The target is a nucleotidyltransferase domain-containing protein from the Asgard group.

Target sequence, possibly a single domain of the protein: MSNMITSNQEENLTHLVESFKMELSPLFKKYNVSFAYFGGSWVRGKQSAFSDMDIFVSLPSLVTLSSEEIFVLLSDFSRKACEITKQDTLEITVLERIPLHVQFQAIKDGILLYEENKDIRINFIENLLKYYYDHKIWYHNYLSQAVEG

Starting minibinder sequence: NDDDEINEANNARLNALLSEREDLYLEVMATVEGYLEAVEELADAGEFVLAKKLLIEAKDIFEERWEYIDAVMDKIYEVLRKLRQ

Modelled complex:
Amino acid sequence: MSNMITSNQEENLTHLVESFKMELSPLFKKYNVSFAYFGGSWVRGKQSAFSDMDIFVSLPSLVTLSSEEIFVLLSDFSRKACEITKQDTLEITVLERIPLHVQFQAIKDGILLYEENKDIRINFIENLLKYYYDHKIWYHNYLSQAVEG
Amino acid sequence: NDDDEINEANNARLNALLSEREDLYLEVMATVEGYLEAVEELADAGEFVLAKKLLIEAKDIFEERWEYIDAVMDKIYEVLRKLRQ
């Protein structure tokens, strides 16, 4: 009984992911998305009637745009993604615009939907991992100074 | 094709290793933060010798446990190298 329920949930997630890969890939290409992950409570197995479906996208080209241009672009992108997938609760989140630890969680727990070039995604992950290395050095120095003082 | 299957396996291994690293990291930080809370309580009570002893222990635990995180990081970089191929 429980195994059948778990199997059905896994099959539903797999079909949803396959559907998103097919439906969203042309849109990701149109907006110059470097790579994308599917995340949120749906992926973590905590879905409810109010659960968000989060799509985390890498959009390095936004760095050249004003806040107003970014708002317009993301509003249009988000609207089209909801229309194509028929998912009113789908949200587009730009990885470059959220804190590094949230970026890490999105990649660690997420399901890869799309990548234009694997070197870009791998470089992104390597740069995130430097965050933990820099944090180690900072925290070690903090403890060492506290011991001395 | 066969490259897609190998990449899927390497991506799955990457995610498992990232999760293992995160679990180790959270365990280390929770442990050190517990020590720092005790240090603050001892310092507030005027027990400065004991507070310093716990700070030294916190530093030693941080250094020792981070070696396990470094070992997982080596495996992560190996998988990332395979994914580039």

All structures and binding changes described here are computational predictions, not experimental observations.

The first candidate makes three mutations in the binder: L18N, L36Q and L55F. L18, in the first helix, packs against target F104 and K108. L36, further along that helix, touches target L143, and L55, in the second helix, touches target A146 and V147. If the binder is mutated this way, it is predicted to bind far less strongly. No reliable bound arrangement emerges. Placing polar amides at two greasy contacts is a plausible cause, though the bulkier F55 may also contribute.

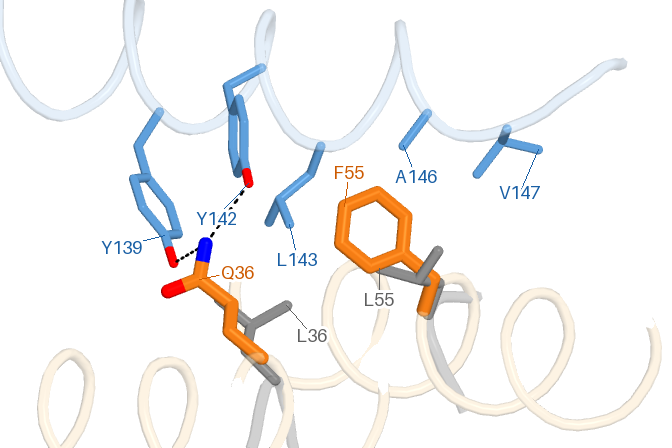
L55F and L36Q near target Y139, L143, A146 and V147, with old side chains in gray, new ones in orange and target residues in blue. Only one of the repeated predictions is pictured each time, with dashes for its possible hydrogen bonds; a bond that most other predictions lack is treated as absent in the text.

The binder is next changed by L18I alone, at the leucine that rests on target F104 and K108. What follows is a large predicted loss of binding. I18 touches the same residues, but binder E22 loses its hydrogen bond to target Q105. Isoleucine is as hydrophobic as leucine but branches closer to the backbone, so shape probably matters here.

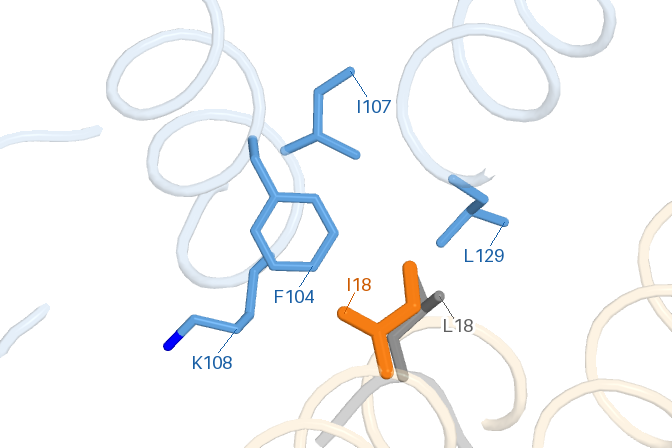
L18I beside target F104, I107 and K108.

Binder N15, in the first helix, only grazes target I107, K108 and G110. When N15W is introduced, modelled binding is greatly weakened. The candidate has no dependable docked position, which suggests that there is too little room for tryptophan. A light contact does not always mean an empty pocket.

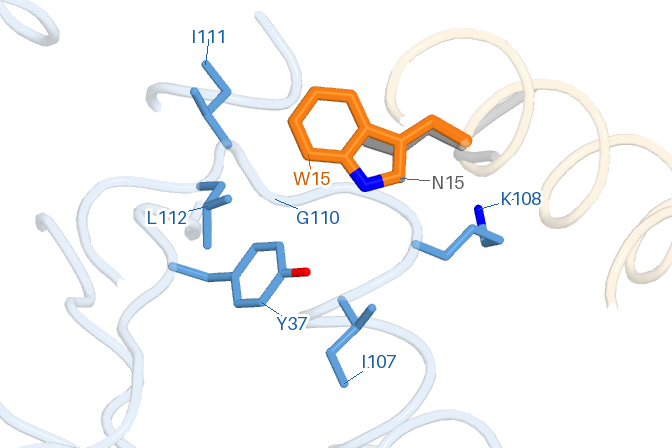
N15W near target I107, K108, G110 and L112.

The next candidate combines L18F, Y25S and F62L. Besides the leucine on target F104 and K108, it replaces Y25, which packs against and hydrogen-bonds to target H135, and the second helix's F62, which lies on target Y139, H140 and L143. With these mutations, the binder is expected to bind much less strongly. F18 additionally reaches target I125 and L129, and L62 keeps its partners, but S25 makes no lasting contact. Binder V32 and L36 also lose target L143, and binder E22 loses target F104. The helix may sit differently, though no single mutation can be blamed.

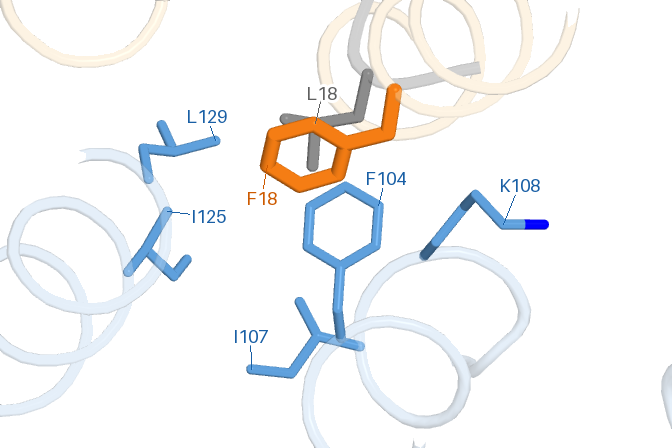
L18F among target F104, K108, I125 and L129.

The first helix is now changed by N7R, A9M and R21Y. N7 brushes target K118, A9 has no steady partner, and R21 packs on target Y132. The predicted result is enhanced binding, and this becomes the best design so far, with all three mutations carried forward. R7 forms a salt bridge with target E115, although it sits near the like-charged target R121. Y21 stays on target Y132, M9 stays out of contact, and binder E22 gains a salt bridge with target K108. The new charge pairs or the meeting of aromatic rings could explain the gain.

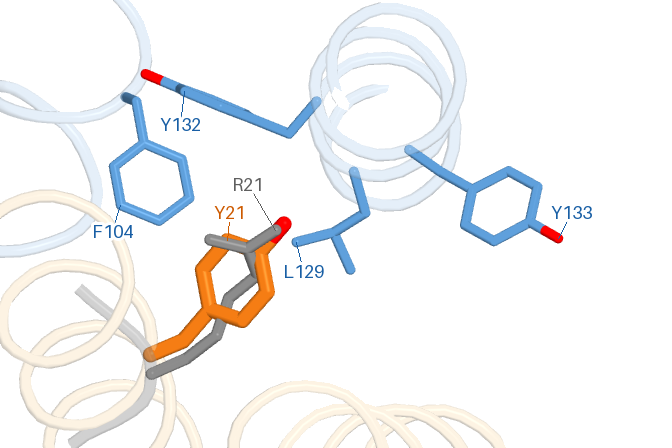
R21Y beside target F104, L129, Y132 and Y133.

Near the end of the second helix, binder L83 packs on target I122. When L83Y is introduced into the best design so far, predicted binding falls sharply. Yet Y83 keeps that contact, packs on target K118 and R121, and hydrogen-bonds to target E115 and R121. These contacts do not explain the loss. One possibility is that the new bonds fail to repay the cost of stripping water from charged groups.

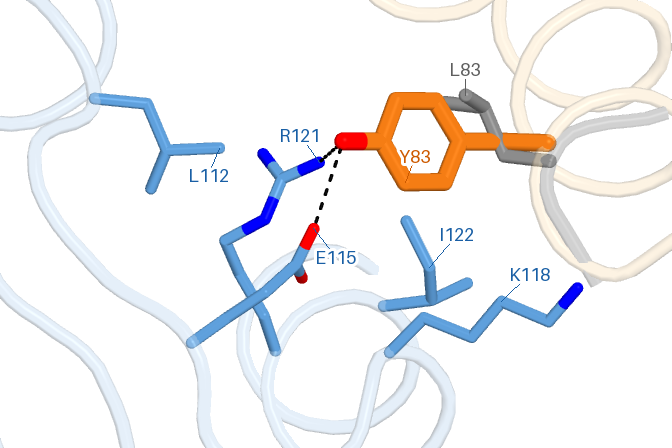
L83Y among target E115, K118, R121 and I122.

Another candidate carries E22S, L83F and Q85E. Binder E22 packs on target F104 and K108, with a hydrogen bond to target Q105 and a salt bridge to K108. L83 rests on target I122, and the terminal Q85 makes a backbone hydrogen bond with target K118. If mutated this way, the binder is predicted to bind about as strongly, so the mutations are not kept. S22 retains the packing without the polar bonds, E85 only skims target K118, and F83 stays on target I122. A ring thus seems tolerable at 83, hinting that tyrosine's hydroxyl is the difficulty.

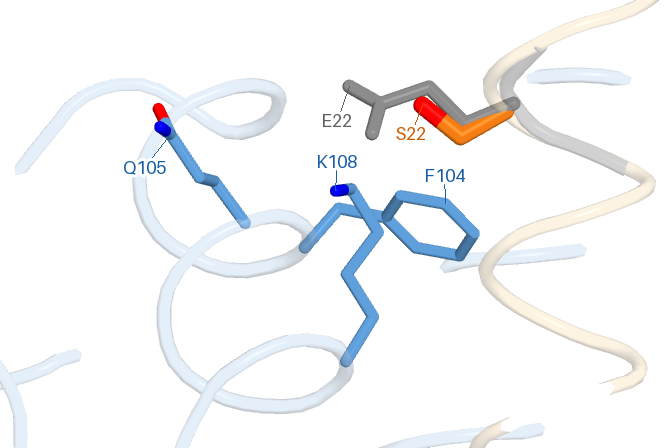
E22S beside target F104, Q105 and K108.

The second helix is then changed by K59I, M73Y and L83Y. K59 lies along target L143, S144 and V147, M73 touches target L129, and L83 touches target I122. What follows is a severe impairment of modelled binding. I59 loses target S144, Y73 adds target Y133, and Y83 again bonds to target E115 and R121. Since L83Y alone causes a large predicted loss, this says little about the other two mutations.

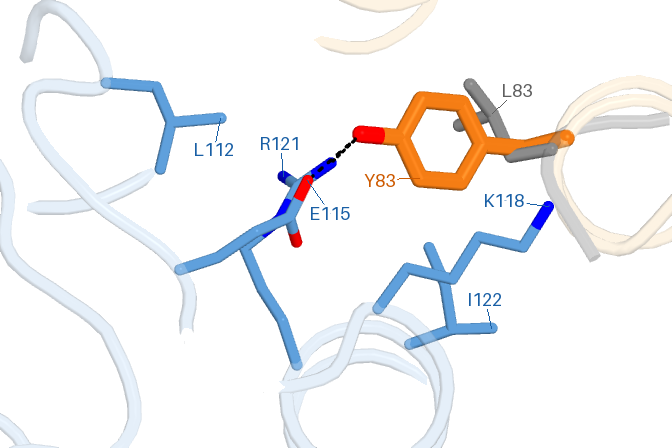
L83Y near target E115, K118, R121 and I122.

Next come L18V, Y25W and Q85E. Binder L18 sits on target F104 and K108, Y25 packs on target Y132 and hydrogen-bonds to target H135, and Q85 has its backbone bond with target K118. When these mutations are introduced, predicted binding is much weaker. V18 keeps its partners, W25 packs on target Y132, H135 and K136 without the hydrogen bond, and E85 loses the backbone bond. Binder E22 again loses its bond to target Q105. The resemblance to L18I makes valine, which also branches near the backbone, a suspect.

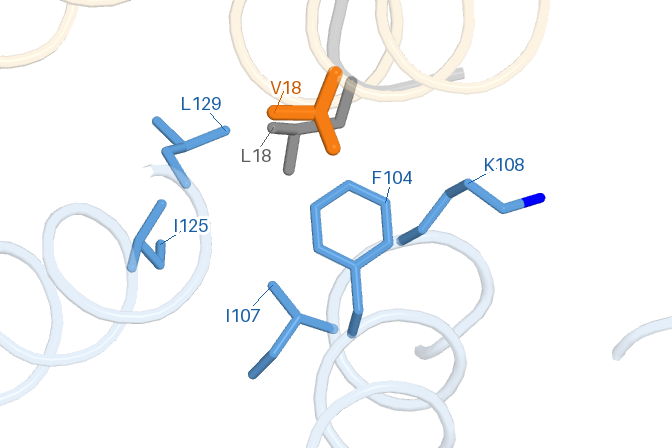
L18V beside target F104, I107 and K108.

The single mutation E22Y replaces the binder glutamate that packs on target F104 and bonds to target Q105 and K108. With this change, the binder is expected to bind more strongly, and E22Y joins the best design so far. Y22 gives up the polar bonds and packs against target F104, Q105, K108 and Y132. A broad ring covering aromatic neighbours and the hydrocarbon stem of a lysine is probably worth more here than a salt bridge.

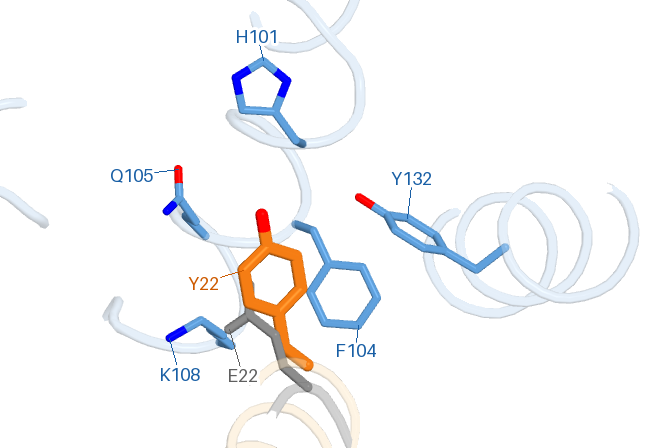
E22Y among target F104, Q105, K108 and Y132.

The binder is changed by L14Q, L18E and Y21D. L14 lightly touches target R121 and I125, L18 now packs on target F104, K108 and I125, and Y21 covers target F104, L129 and Y132. The predicted consequence is a large impairment, with no credible bound structure. Burying acidic groups against this largely nonpolar patch is likely to be costly, although the three effects cannot be separated.

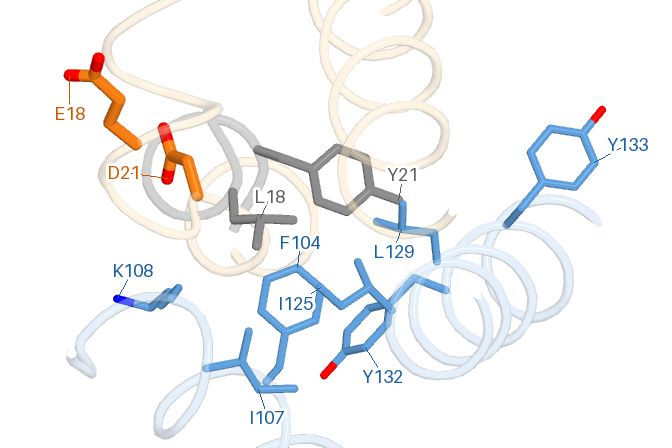
L18E and Y21D, laid onto the earlier design's pose, near target F104, K108, I125, L129 and Y132.

Binder G34, in the first helix, and I69 and K82, in the second, make no steady contact with the target. When G34A, I69V and K82A are introduced, computed binding is essentially unchanged, and they are not retained. The new residues also stay out of contact, which probably explains the result.

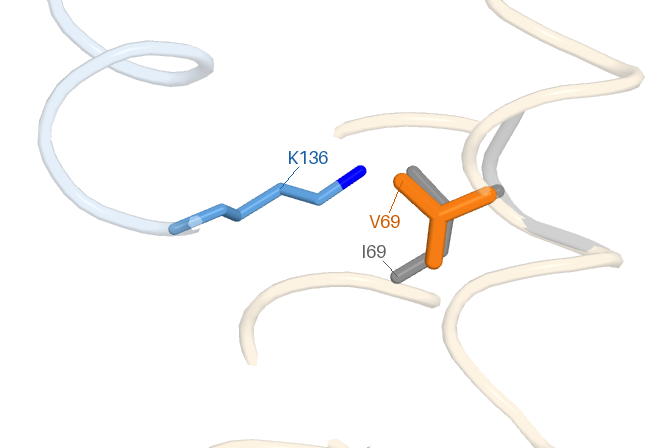
I69V, with target K136.

The following candidate carries K59T, F62V and W66D. Binder K59 packs on target L143, S144 and V147, F62 spans target K136, Y139, H140 and L143, and W66 rests on target K136. If these mutations are made, the binder is predicted to bind less strongly. T59 scarcely reaches the target, V62 loses target K136 and Y139, and binder E63 loses its hydrogen bond to target H140. D66 gains a salt bridge to target K136 and a hydrogen bond to target H140, but these apparently cannot make up for the lost packing.

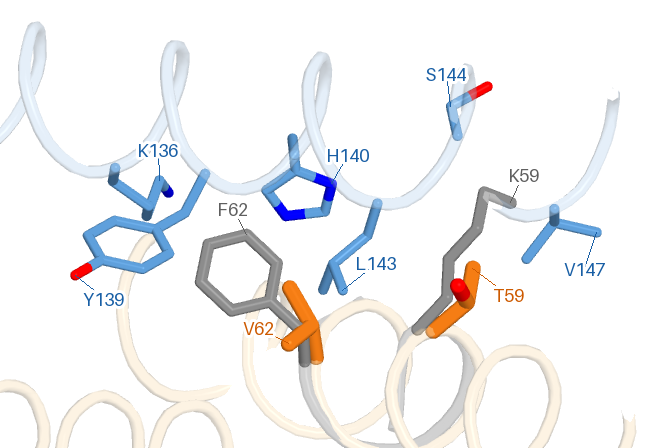
F62V and K59T near target Y139, H140, L143 and V147.

The binder is next changed by R7N, K59L and R84K. R7 pairs with target E115, and K59 lies on target L143, S144 and V147. R84 packs on target I122, forms salt bridges with target D119 and E126, and hydrogen-bonds to target N123 and, through the backbone, K118. No net effect on binding is predicted, and the best design so far stands. N7 loses its salt bridge, L59 keeps target L143 and V147, and K84 keeps only target I122 and E126. The lost polar bonds may be worth little, unless L59 offsets them.

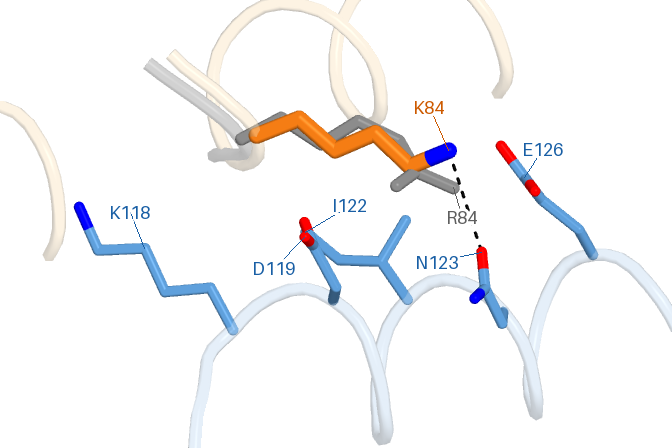
R84K near target D119, I122, N123 and E126.

Another candidate combines Y22W, A30D and E63D. Binder Y22 covers target F104, Q105, K108 and Y132, A30 has no steady contact, and E63 packs against and hydrogen-bonds to target H140. When these are introduced, modelled binding stays about the same, so they are set aside. W22 keeps tyrosine's partners and adds target H101, D30 remains out of contact, and D63 preserves the hydrogen bond. Either large ring appears to suit position 22.

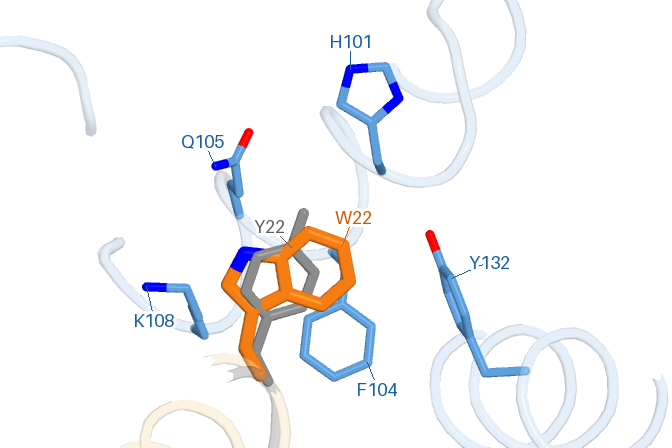
Y22W among target H101, F104, Q105, K108 and Y132.

The second helix then receives L50E, I61T and M73E. L50 and I61 have no steady target partners, while M73 packs on target L129. With these mutations, the binder is predicted to bind more strongly, and all three pass into the best design so far. E50 and T61 remain out of contact, and E73 only grazes target L129 and Y133. Binder R7 is no longer close to the like-charged target R121, but the contacts offer no clear explanation. Added negative charge or a subtle shift of the helices might contribute.

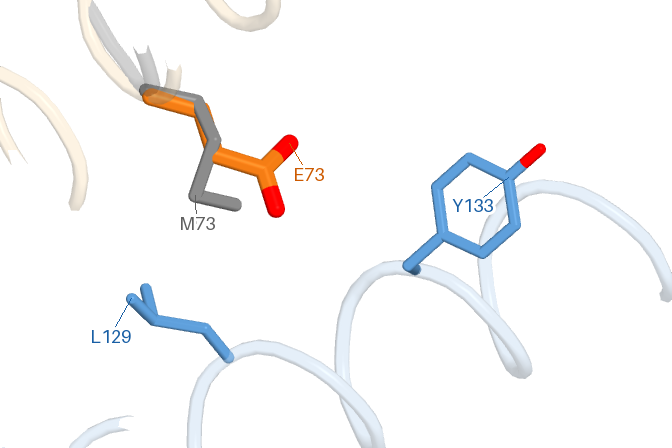
M73E near target L129 and Y133.

The binder is changed by Y21F, Y22W and K59E. Y21 packs on target F104, L129 and Y132, Y22 on target F104, Q105 and K108, and K59 on target L143, S144 and V147. What follows is no net change in predicted binding, and the mutations are not kept. F21 holds the same partners, suggesting that the hydroxyl is dispensable. W22 adds target H101 and Y132, while E59 keeps lysine's packing and hydrogen-bonds to target H140 and S144. Once again, extra contacts need not mean a better design.

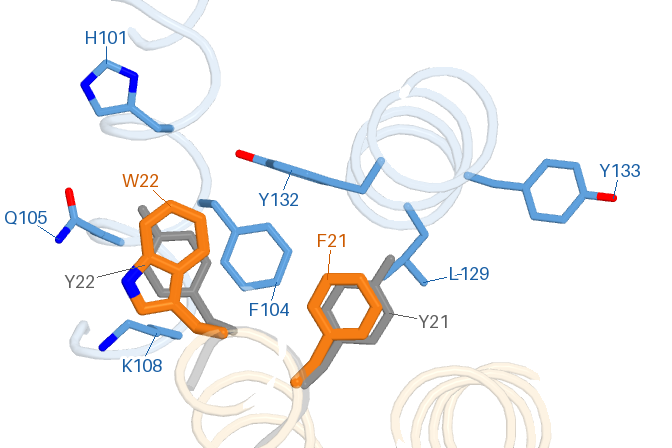
Y22W and Y21F near target H101, F104, K108, L129 and Y132.

The best design overall carries N7R, A9M, R21Y, E22Y, L50E, I61T and M73E. It is predicted to bind far more strongly than the starting design, and its interface is modelled with confidence.

Final sequence: NDDDEIREMNNARLNALLSEYYDLYLEVMATVEGYLEAVEELADAGEFVEAKKLLIEAKDTFEERWEYIDAVEDKIYEVLRKLRQ

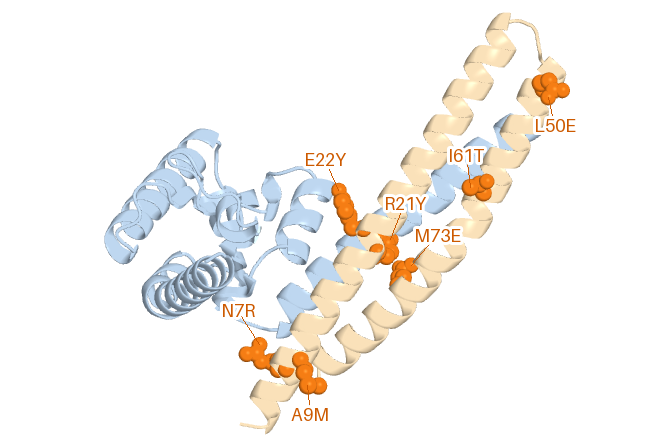
The final complex, with the target in pale blue, the binder in pale orange and side chains that differ from the start as orange spheres.

Against this target, the predictions favor well-fitted nonpolar packing, especially around target F104, K108, L129 and Y132. Binder position 18 does best with leucine: even isoleucine fares badly, as does every combination that replaces it. Position 22 favors a large aromatic ring, the only gain traced to a single mutation. An aromatic ring also suits 21, and tyrosine at 25 supplies a hydrogen bond to target H135, though both are tested only in combination.

Along the target helix from K136 to V147, the predictions support keeping the binder's hydrophobic V32, L36, L55, F62 and W66, with the caution that these are changed only in groups or not at all. Position 59 appears to accept lysine, leucine or glutamate, provided it still packs on target L143 and V147. Near target I122, binder position 83 is best left nonpolar, while the polar bonds of R7 and R84 seem less critical. The changes to avoid are tryptophan at 15, tyrosine at 83, polar or charged groups in the main hydrophobic patches, and trading broad packing for an extra salt bridge.